A nanobody against a Myxococcales (2Fe-2S)-binding protein

The binder covers a hydrophobic helix face, a neighbouring cysteine-rich stretch and several loops on its target, a (2Fe-2S)-binding protein from a Myxococcales bacterium. All structures and binding effects here are computed, with no experimental measurement behind them.

Target: MKVVGRVKWMPDGAEQPAKEELSLLVHAMIEDRDHMQACGGQADCGTCRVQVLEGIENLTPYTVDERELREEFTDYFEPNERLACQCRPTGDVTIAAPNPPPPDLRFV

Starting nanobody: QVQLQESGGGLVQAGGSLRLSCAASGSTFIFDIMGWYRQAPGKQRELVAHSELTGRRVYADSVKGRFTISRDNAKNTVYLQMNSLKPEDTAVYYCNAVRYFRGGGVDAYWGQGTQVTVSS

Modelled complex:
């Protein structure tokens, strides 16, 4: 798989190769970080949402699914947030899990 | 409760073949991703291959052309056909399954792992 930069995870500063073919979610699972969907202790409130602290221009554009979700729930997304399952890196990025966990949009 | 059970690991000579299977039980839904990761002693975990519900498949460069991922959604099962095995393929192979929820939610599940050992 083509390496296009590095993914840096905050707050611990761990880095991994940014692989163009893999979503940010898969990068998280490689580093055993998939617990962000369970960080509230509830599987049905989980989200693949991440904060992009640096390098948001180095993520693939919104998919149709991500764009539609953002349009439906405009007030619940910050400009620096992406769905990790819906984007891949194209260069260096710095990512953090949301804190506090975002609300489950099924119930807003 | 969702459980993933791997099978098909073992000891094989270099150049040989193995087929790994991973069956999910306790689920009434089809996963969005099913795949295989591996970890050798002293090395970081790596993605070997995954199959998306859309039909997209992704392979690590080290296994392209030698390994084939497939899935049977009716059985909630993913397979990894491993041909032309090399000693560097020696690792514990972990099954992974991912389900997306509406609203951006994700659940991920992991199997216990199955040992694959390739001798020269």
């Amino acid at each position: 798989m083509k390496v296009v930069g590095r993914v840096k995870w905050m707050p611990d500063g761990a880095e991994q190769p940014a692989k163009e073919e893999l979503s940010l979610l898969v990068h998280a699972m490689i580093e055993d970080r998939d617990h962000m969907q369970a960080c509230g202790g509830q599987a049905d409130c989980g989200t693949c949402r991440v904060q992009v602290l640096e390098g948001i221009e180095n993520l693939t554009p919104y998919t149709v699914d991500e764009r539609e979700l953002r349009e439906e729930f405009t007030d619940y997304f910050e400009p620096n947030e992406r769905l990790a399952c819906q984007c891949r890196p194209t260069g260096d990025v710095t990512i953090a899990a949301p804190n506090p966990p975002p609300p489950d949009l099924r119930f807003v | 409760q969702v459980q993933l059970q791997e099978s098909g690991g073992g000891l094989v000579q270099a150049g040989g073949s193995l087929r790994l299977s991973c069956a999910a039980s306790g689920s009434t839904f089809i996963f969005d991703i099913m795949g295989w990761y591996r970890q050798a002693p002293g090395k970081q975990r790596e993605l070997v291959a995954h199959s998306e519900l859309t039909g997209r498949r992704v392979y690590a460069d080290s296994v392209k052309g030698r390994f084939t991922i497939s899935r049977d959604n009716a059985k909630n099962t993913v397979y990894l056909q491993m041909n032309s095995l090399k000693p560097e393929d020696t690792a514990v192979y972990y099954c992974n399954a991912v389900r997306y929820f509406r609203g951006g939610g994700v659940d991920a599940y992991w199997g216990q792992g199955t040992q694959v050992t390739v001798s020269s």

Numbering runs sequentially along each chain, without an antibody scheme. The nanobody's framework lies against target Leu22, Met29 and Ile30, while its CDR3 loop reaches target Leu25, Cys48 and Cys85. Each trial makes replacements in the template, the best binder so far.

The first trial makes Tyr59Phe in CDR2 and Val106Phe in CDR3, and the binder is predicted to bind far worse. No reliable pose emerges. Tyr59 only grazes target Met1, whereas Val106 nestles against target Leu25 and Cys48, where a phenyl ring may not fit.

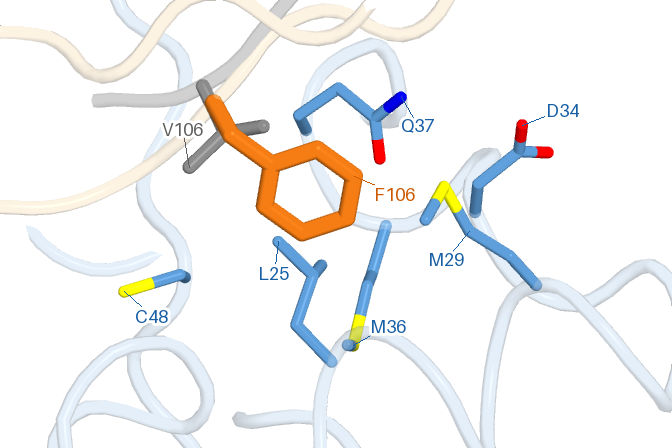
Val106Phe near target Leu25 and Cys48, with the old side chain gray, the new one orange and target residues blue. Throughout, dashed lines are the polar contacts of just the one model drawn; some don't hold up in repeat predictions, and the text doesn't count them.

For His50Met in CDR2 with Phe101Leu in CDR3, the computed outcome is positive. His50 hardly reaches target Val26, but the flexible, nonpolar methionine packs against it, a plausible source of the gain. Leu101 largely gives up phenylalanine's contact with target Arg106. Binder Asn96 picks up target Met29, while binder Arg102 loses its salt bridge to target Glu72. This pair enters the template.

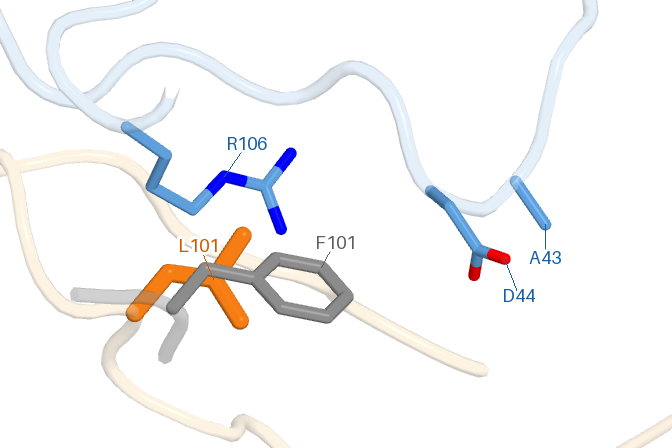
Phe101Leu with target Ala43, Asp44 and Arg106.

The expected consequence of Val58Phe in CDR2 and Tyr109Lys in CDR3 is greatly weakened binding, without a dependable pose. Val58 rests on target Met1 and Tyr109 skims target Ala43. Either added bulk at the first site or charge at the second could be responsible.

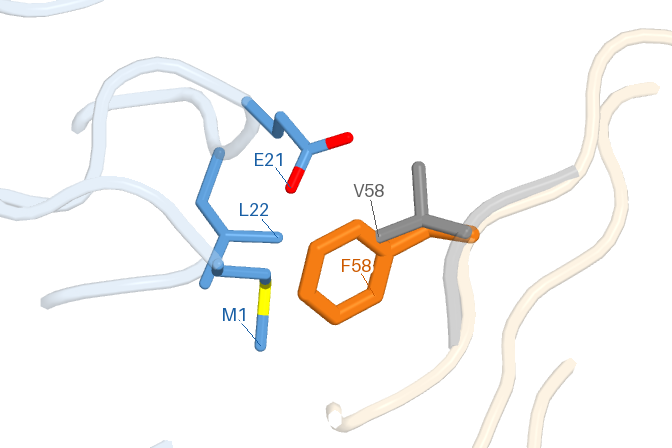
Val58Phe with target Met1, Glu21 and Leu22.

The Met50His and Val106Ile variant's affinity is estimated to be far below the template's, and its placement is uncertain. Histidine undoes the methionine that packs on target Val26. In the template, Val106 touches target Leu25, Cys48 and Cys85 and makes a backbone hydrogen bond with target Gly46, a setting that may leave no room for another carbon.

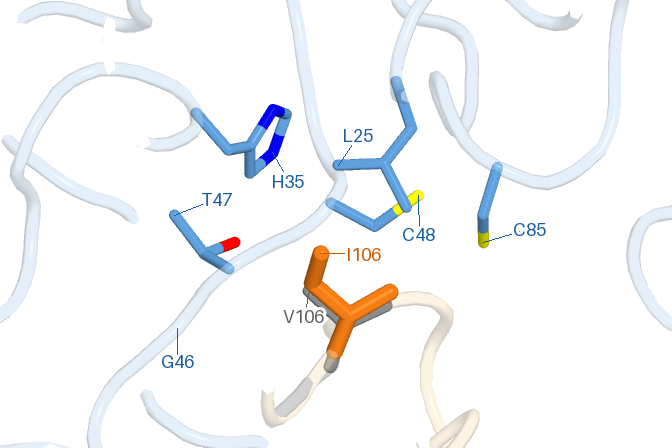
Val106Ile with target Leu25, Gly46, Cys48 and Cys85.

With Arg56Gly and Tyr59Val in CDR2, predicted affinity worsens sharply. Arg56 hydrogen-bonds to the backbone of target Glu21, despite lying near the like-charged target Arg88. Glycine loses that bond, and Val59 makes no steady contact. The binder shifts, gaining contacts with target Ser23 and Met29 but losing its hold on Met1, Leu22 and the Met29 backbone. The arginine may help fix the orientation.

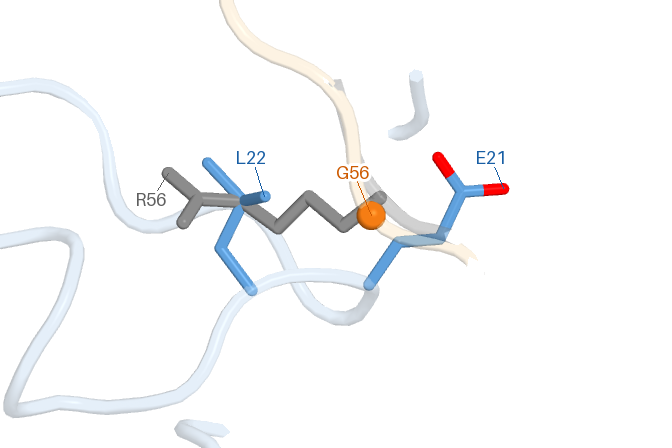
Arg56Gly with target Glu21 and Leu22.

If Gly104Leu and Tyr109Thr are made in CDR3, the binder is expected to bind worse. Gly104 pairs backbone to backbone with target Cys48; leucine instead leans on target Arg106, and Thr109 loses touch with the target. Binder Arg102 regains its salt bridge, but binder Asn96 and Trp110 leave target Met29. Glycine's lack of a side chain may be what lets the backbones meet.

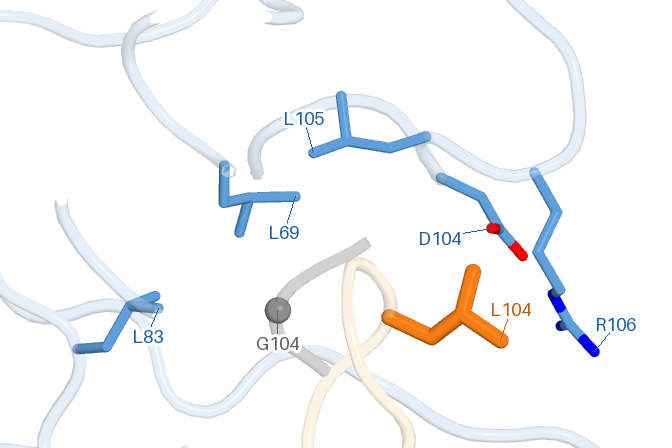
Gly104Leu with target Leu69, Leu83 and Arg106.

Tyr100Arg with Leu101Gln, both in CDR3, computes as strongly negative for binding and yields no trustworthy pose. Tyr100 lays its ring on target Cys85, packing that a charged, flexible arginine may reproduce poorly. Leu101 only brushes target Arg106, though its replacement could also contribute.

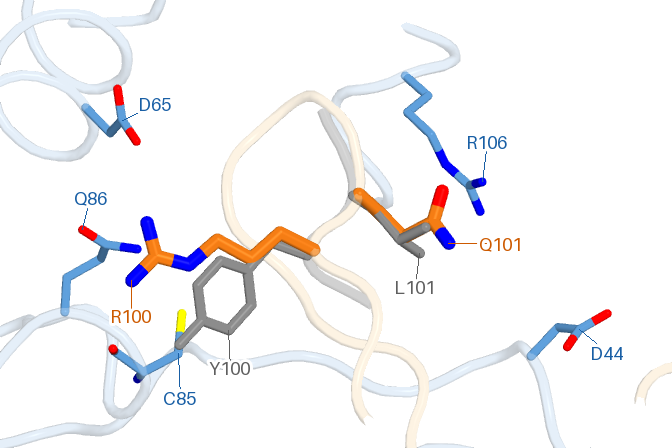
Tyr100Arg and Leu101Gln with target Asp44, Cys85 and Arg106.

The predicted consequence of Tyr59Phe and Tyr109Phe is preserved binding, and the template stays. Phe59 still grazes target Met1, and Phe109 lightly touches target Gly41, Gln42 and Ala43. Neither hydroxyl seems necessary, which points to Val106Phe as the likelier cause of the first trial's loss.

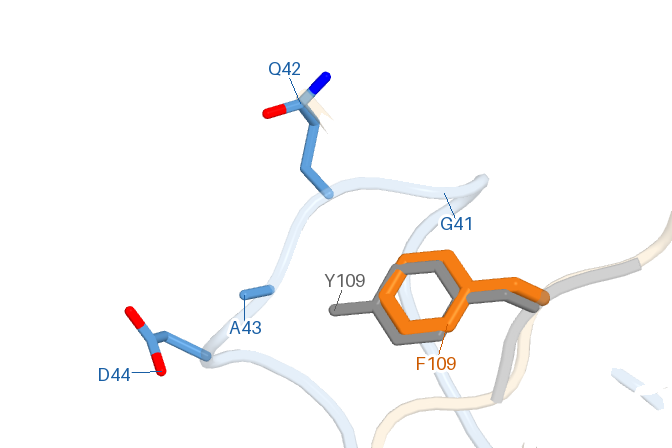
Tyr109Phe with target Gly41, Gln42 and Ala43.

For Met50Pro with Tyr100Phe, estimated affinity is much lower than the template's, with no convincing pose. Proline removes the methionine that reaches target Val26 and may distort the binder's backbone. Phenylalanine keeps the ring that meets target Cys85, but its missing hydroxyl cannot be judged separately.

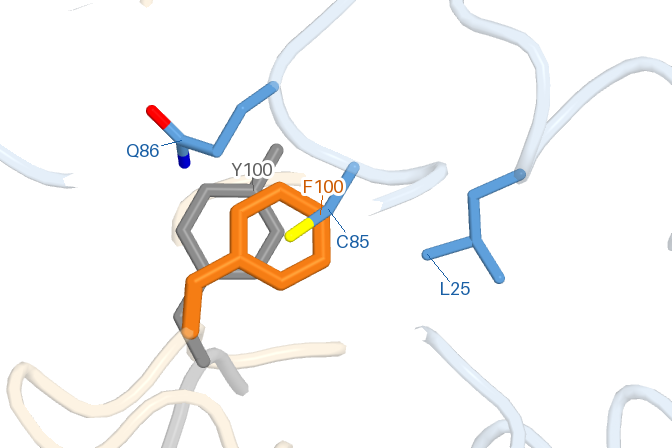
Tyr100Phe with target Leu25, Cys85 and Gln86.

Leu101Asp and Gly104Asn come next, and modelled affinity falls steeply. The complex has no well-defined arrangement. Aspartate puts a charge where leucine brushes target Arg106, and asparagine again adds a side chain at the glycine that pairs with target Cys48.

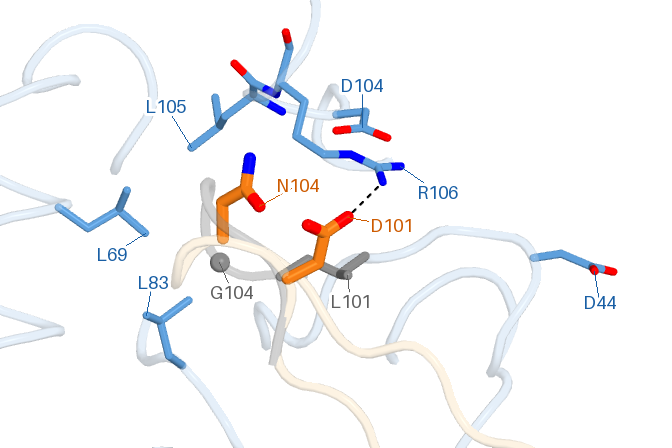
Gly104Asn and Leu101Asp with target Asp44, Leu83 and Arg106.

With the CDR3 replacements Arg102Tyr and Val106Asn, the binder is predicted to bind far worse, and cannot be placed reliably. Arg102 has only a glancing contact with target Arg106. Binder Val106 sits among nonpolar side chains, including target Leu25, where an amide would probably lack hydrogen-bond partners.

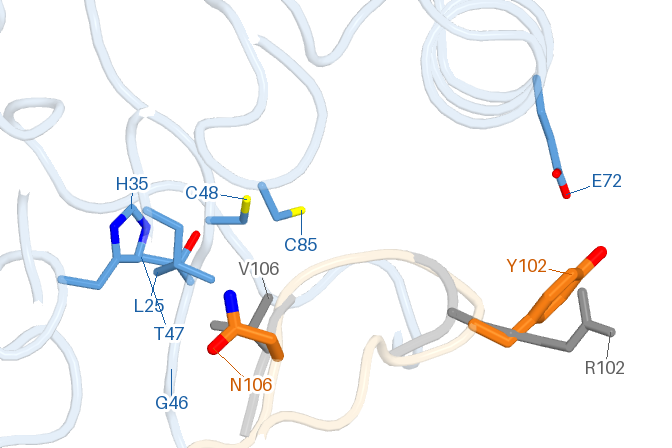
Val106Asn and Arg102Tyr with target Leu25, Cys48 and Glu72.

The computed outcome of Tyr59Asp with Asp107Asn in CDR3 is negative. Asp107 lies loosely along target Ala43 to Gly46; asparagine packs on Ala43 and hydrogen-bonds to its backbone. Asp59 grazes target Met1 much as tyrosine does. These contacts do not explain the loss, a reminder that an extra hydrogen bond guarantees nothing.

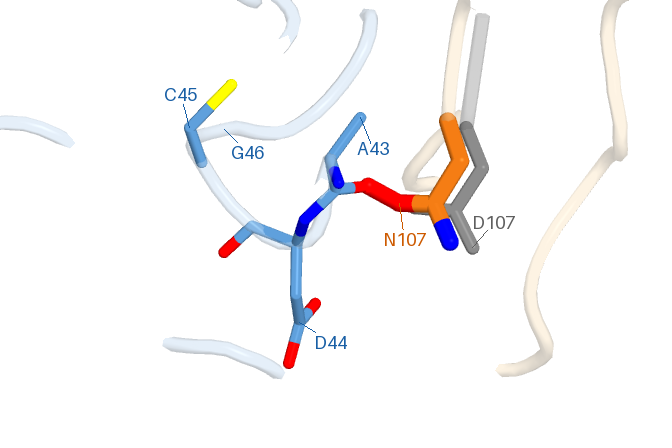
Asp107Asn with target Ala43, Asp44, Cys45 and Gly46.

Tyr59Arg with Val98Gly in CDR3 is expected to weaken binding greatly, and no credible pose results. Val98 presses on target Met29, so glycine removes hydrophobic packing and may loosen the base of the loop. The new charge near target Met1 could matter too.

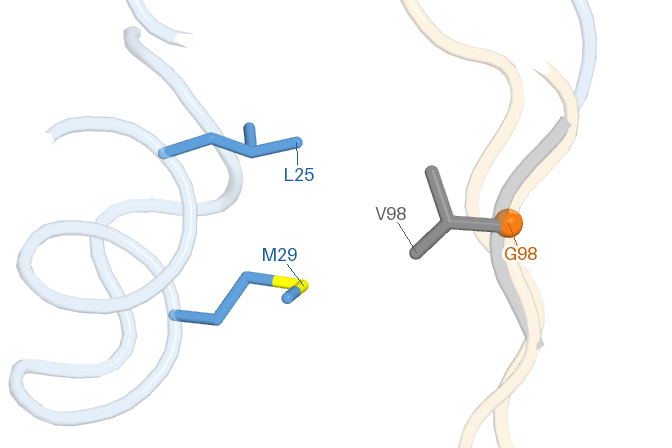
Val98Gly with target Leu25 and Met29.

The Tyr59Asn and Val106Ala variant's affinity is estimated to be far lower than the template's, again without a settled pose. Alanine probably underfills the space by target Leu25, Cys48 and Cys85, while asparagine removes the ring near target Met1. Larger, smaller and polar substitutes for Val106 all accompany large predicted losses, though never as lone replacements.

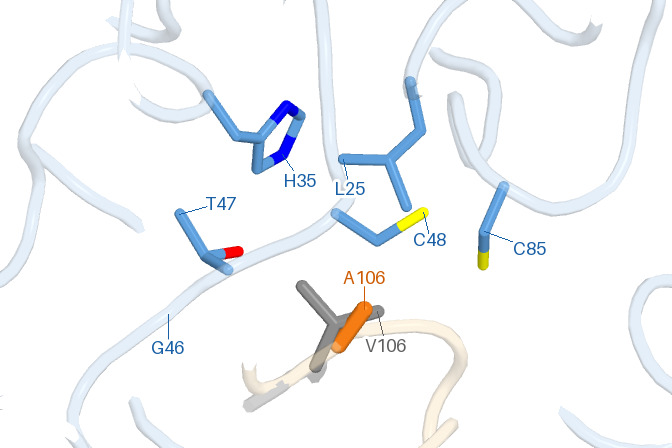
Val106Ala with target Leu25, Cys48 and Cys85.

With Asp107Glu and Ala108Ile in CDR3, predicted affinity improves. The longer glutamate packs on target Cys45, which aspartate only skims. Isoleucine turns alanine's faint contact with target Met29 into real packing, and its backbone hydrogen-bonds to that of target Asp44. Binder Asn96 loses Met29, but the new contacts apparently outweigh this. Both replacements join the template.

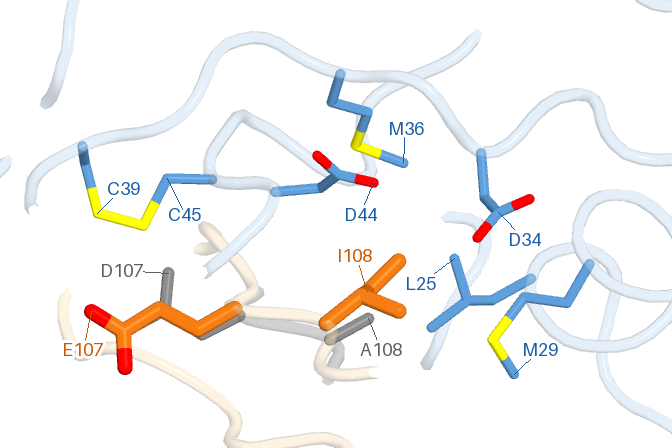
Ala108Ile and Asp107Glu with target Met29, Asp44 and Cys45.

If Leu101Gly and Ile108Ala are made, the binder is expected to bind far worse. Alanine gives up the packing on target Met29 and the backbone bond to Asp44, and glycine loses the light touch on target Arg106. This supports a role for isoleucine, although a more flexible loop could share the blame.

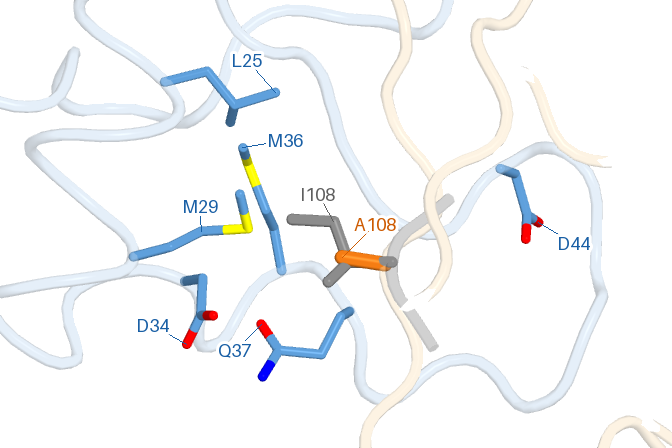
Ile108Ala with target Leu25, Met29 and Asp44.

The best design overall carries His50Met, Phe101Leu, Asp107Glu and Ala108Ile. It is predicted to bind far better than the starting nanobody, with a confidently modelled interface.

Final nanobody: QVQLQESGGGLVQAGGSLRLSCAASGSTFIFDIMGWYRQAPGKQRELVAMSELTGRRVYADSVKGRFTISRDNAKNTVYLQMNSLKPEDTAVYYCNAVRYLRGGGVEIYWGQGTQVTVSS

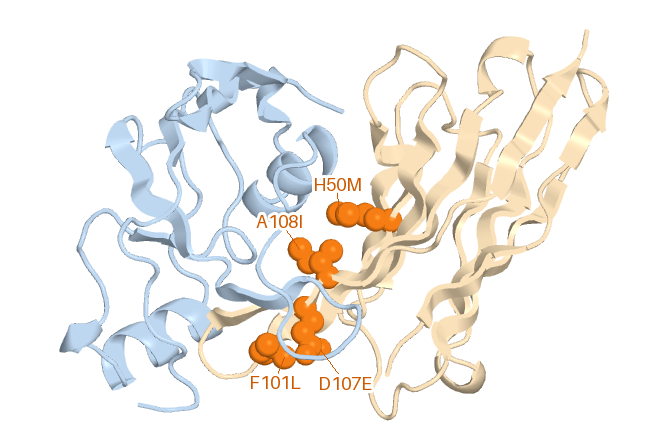
The whole final complex, with the target pale blue, the binder pale orange and side chains that differ from the start as orange spheres.

The predictions favor nonpolar cover for the target's helix: binder Val98, Ile108 and Trp110 on Met29, binder Met50 on Val26, and binder Tyr37 and Leu47 on Ile30. Along the cysteine-rich stretch, they favor a close CDR3 fit, with binder Gly104, Val106 and Ile108 making backbone bonds to target Cys48, Gly46 and Asp44. Binder Glu107 supplies the length to reach target Cys45, and binder Tyr100 a ring for target Cys85.

Around this core, binder Arg45 forms a salt bridge with target Asp32, binder Arg56 bonds to the backbone of target Glu21, and binder Val58 and Asp61 hold target Met1. Binder positions 59 and 109 accept either tyrosine or phenylalanine. With the caveat that every replacement comes paired with another, the predictions favor leaving Val106 alone and avoiding a side chain at 104, proline at 50, extra bulk at 58, or the loss of Arg56 or the side chains that cover target Met29.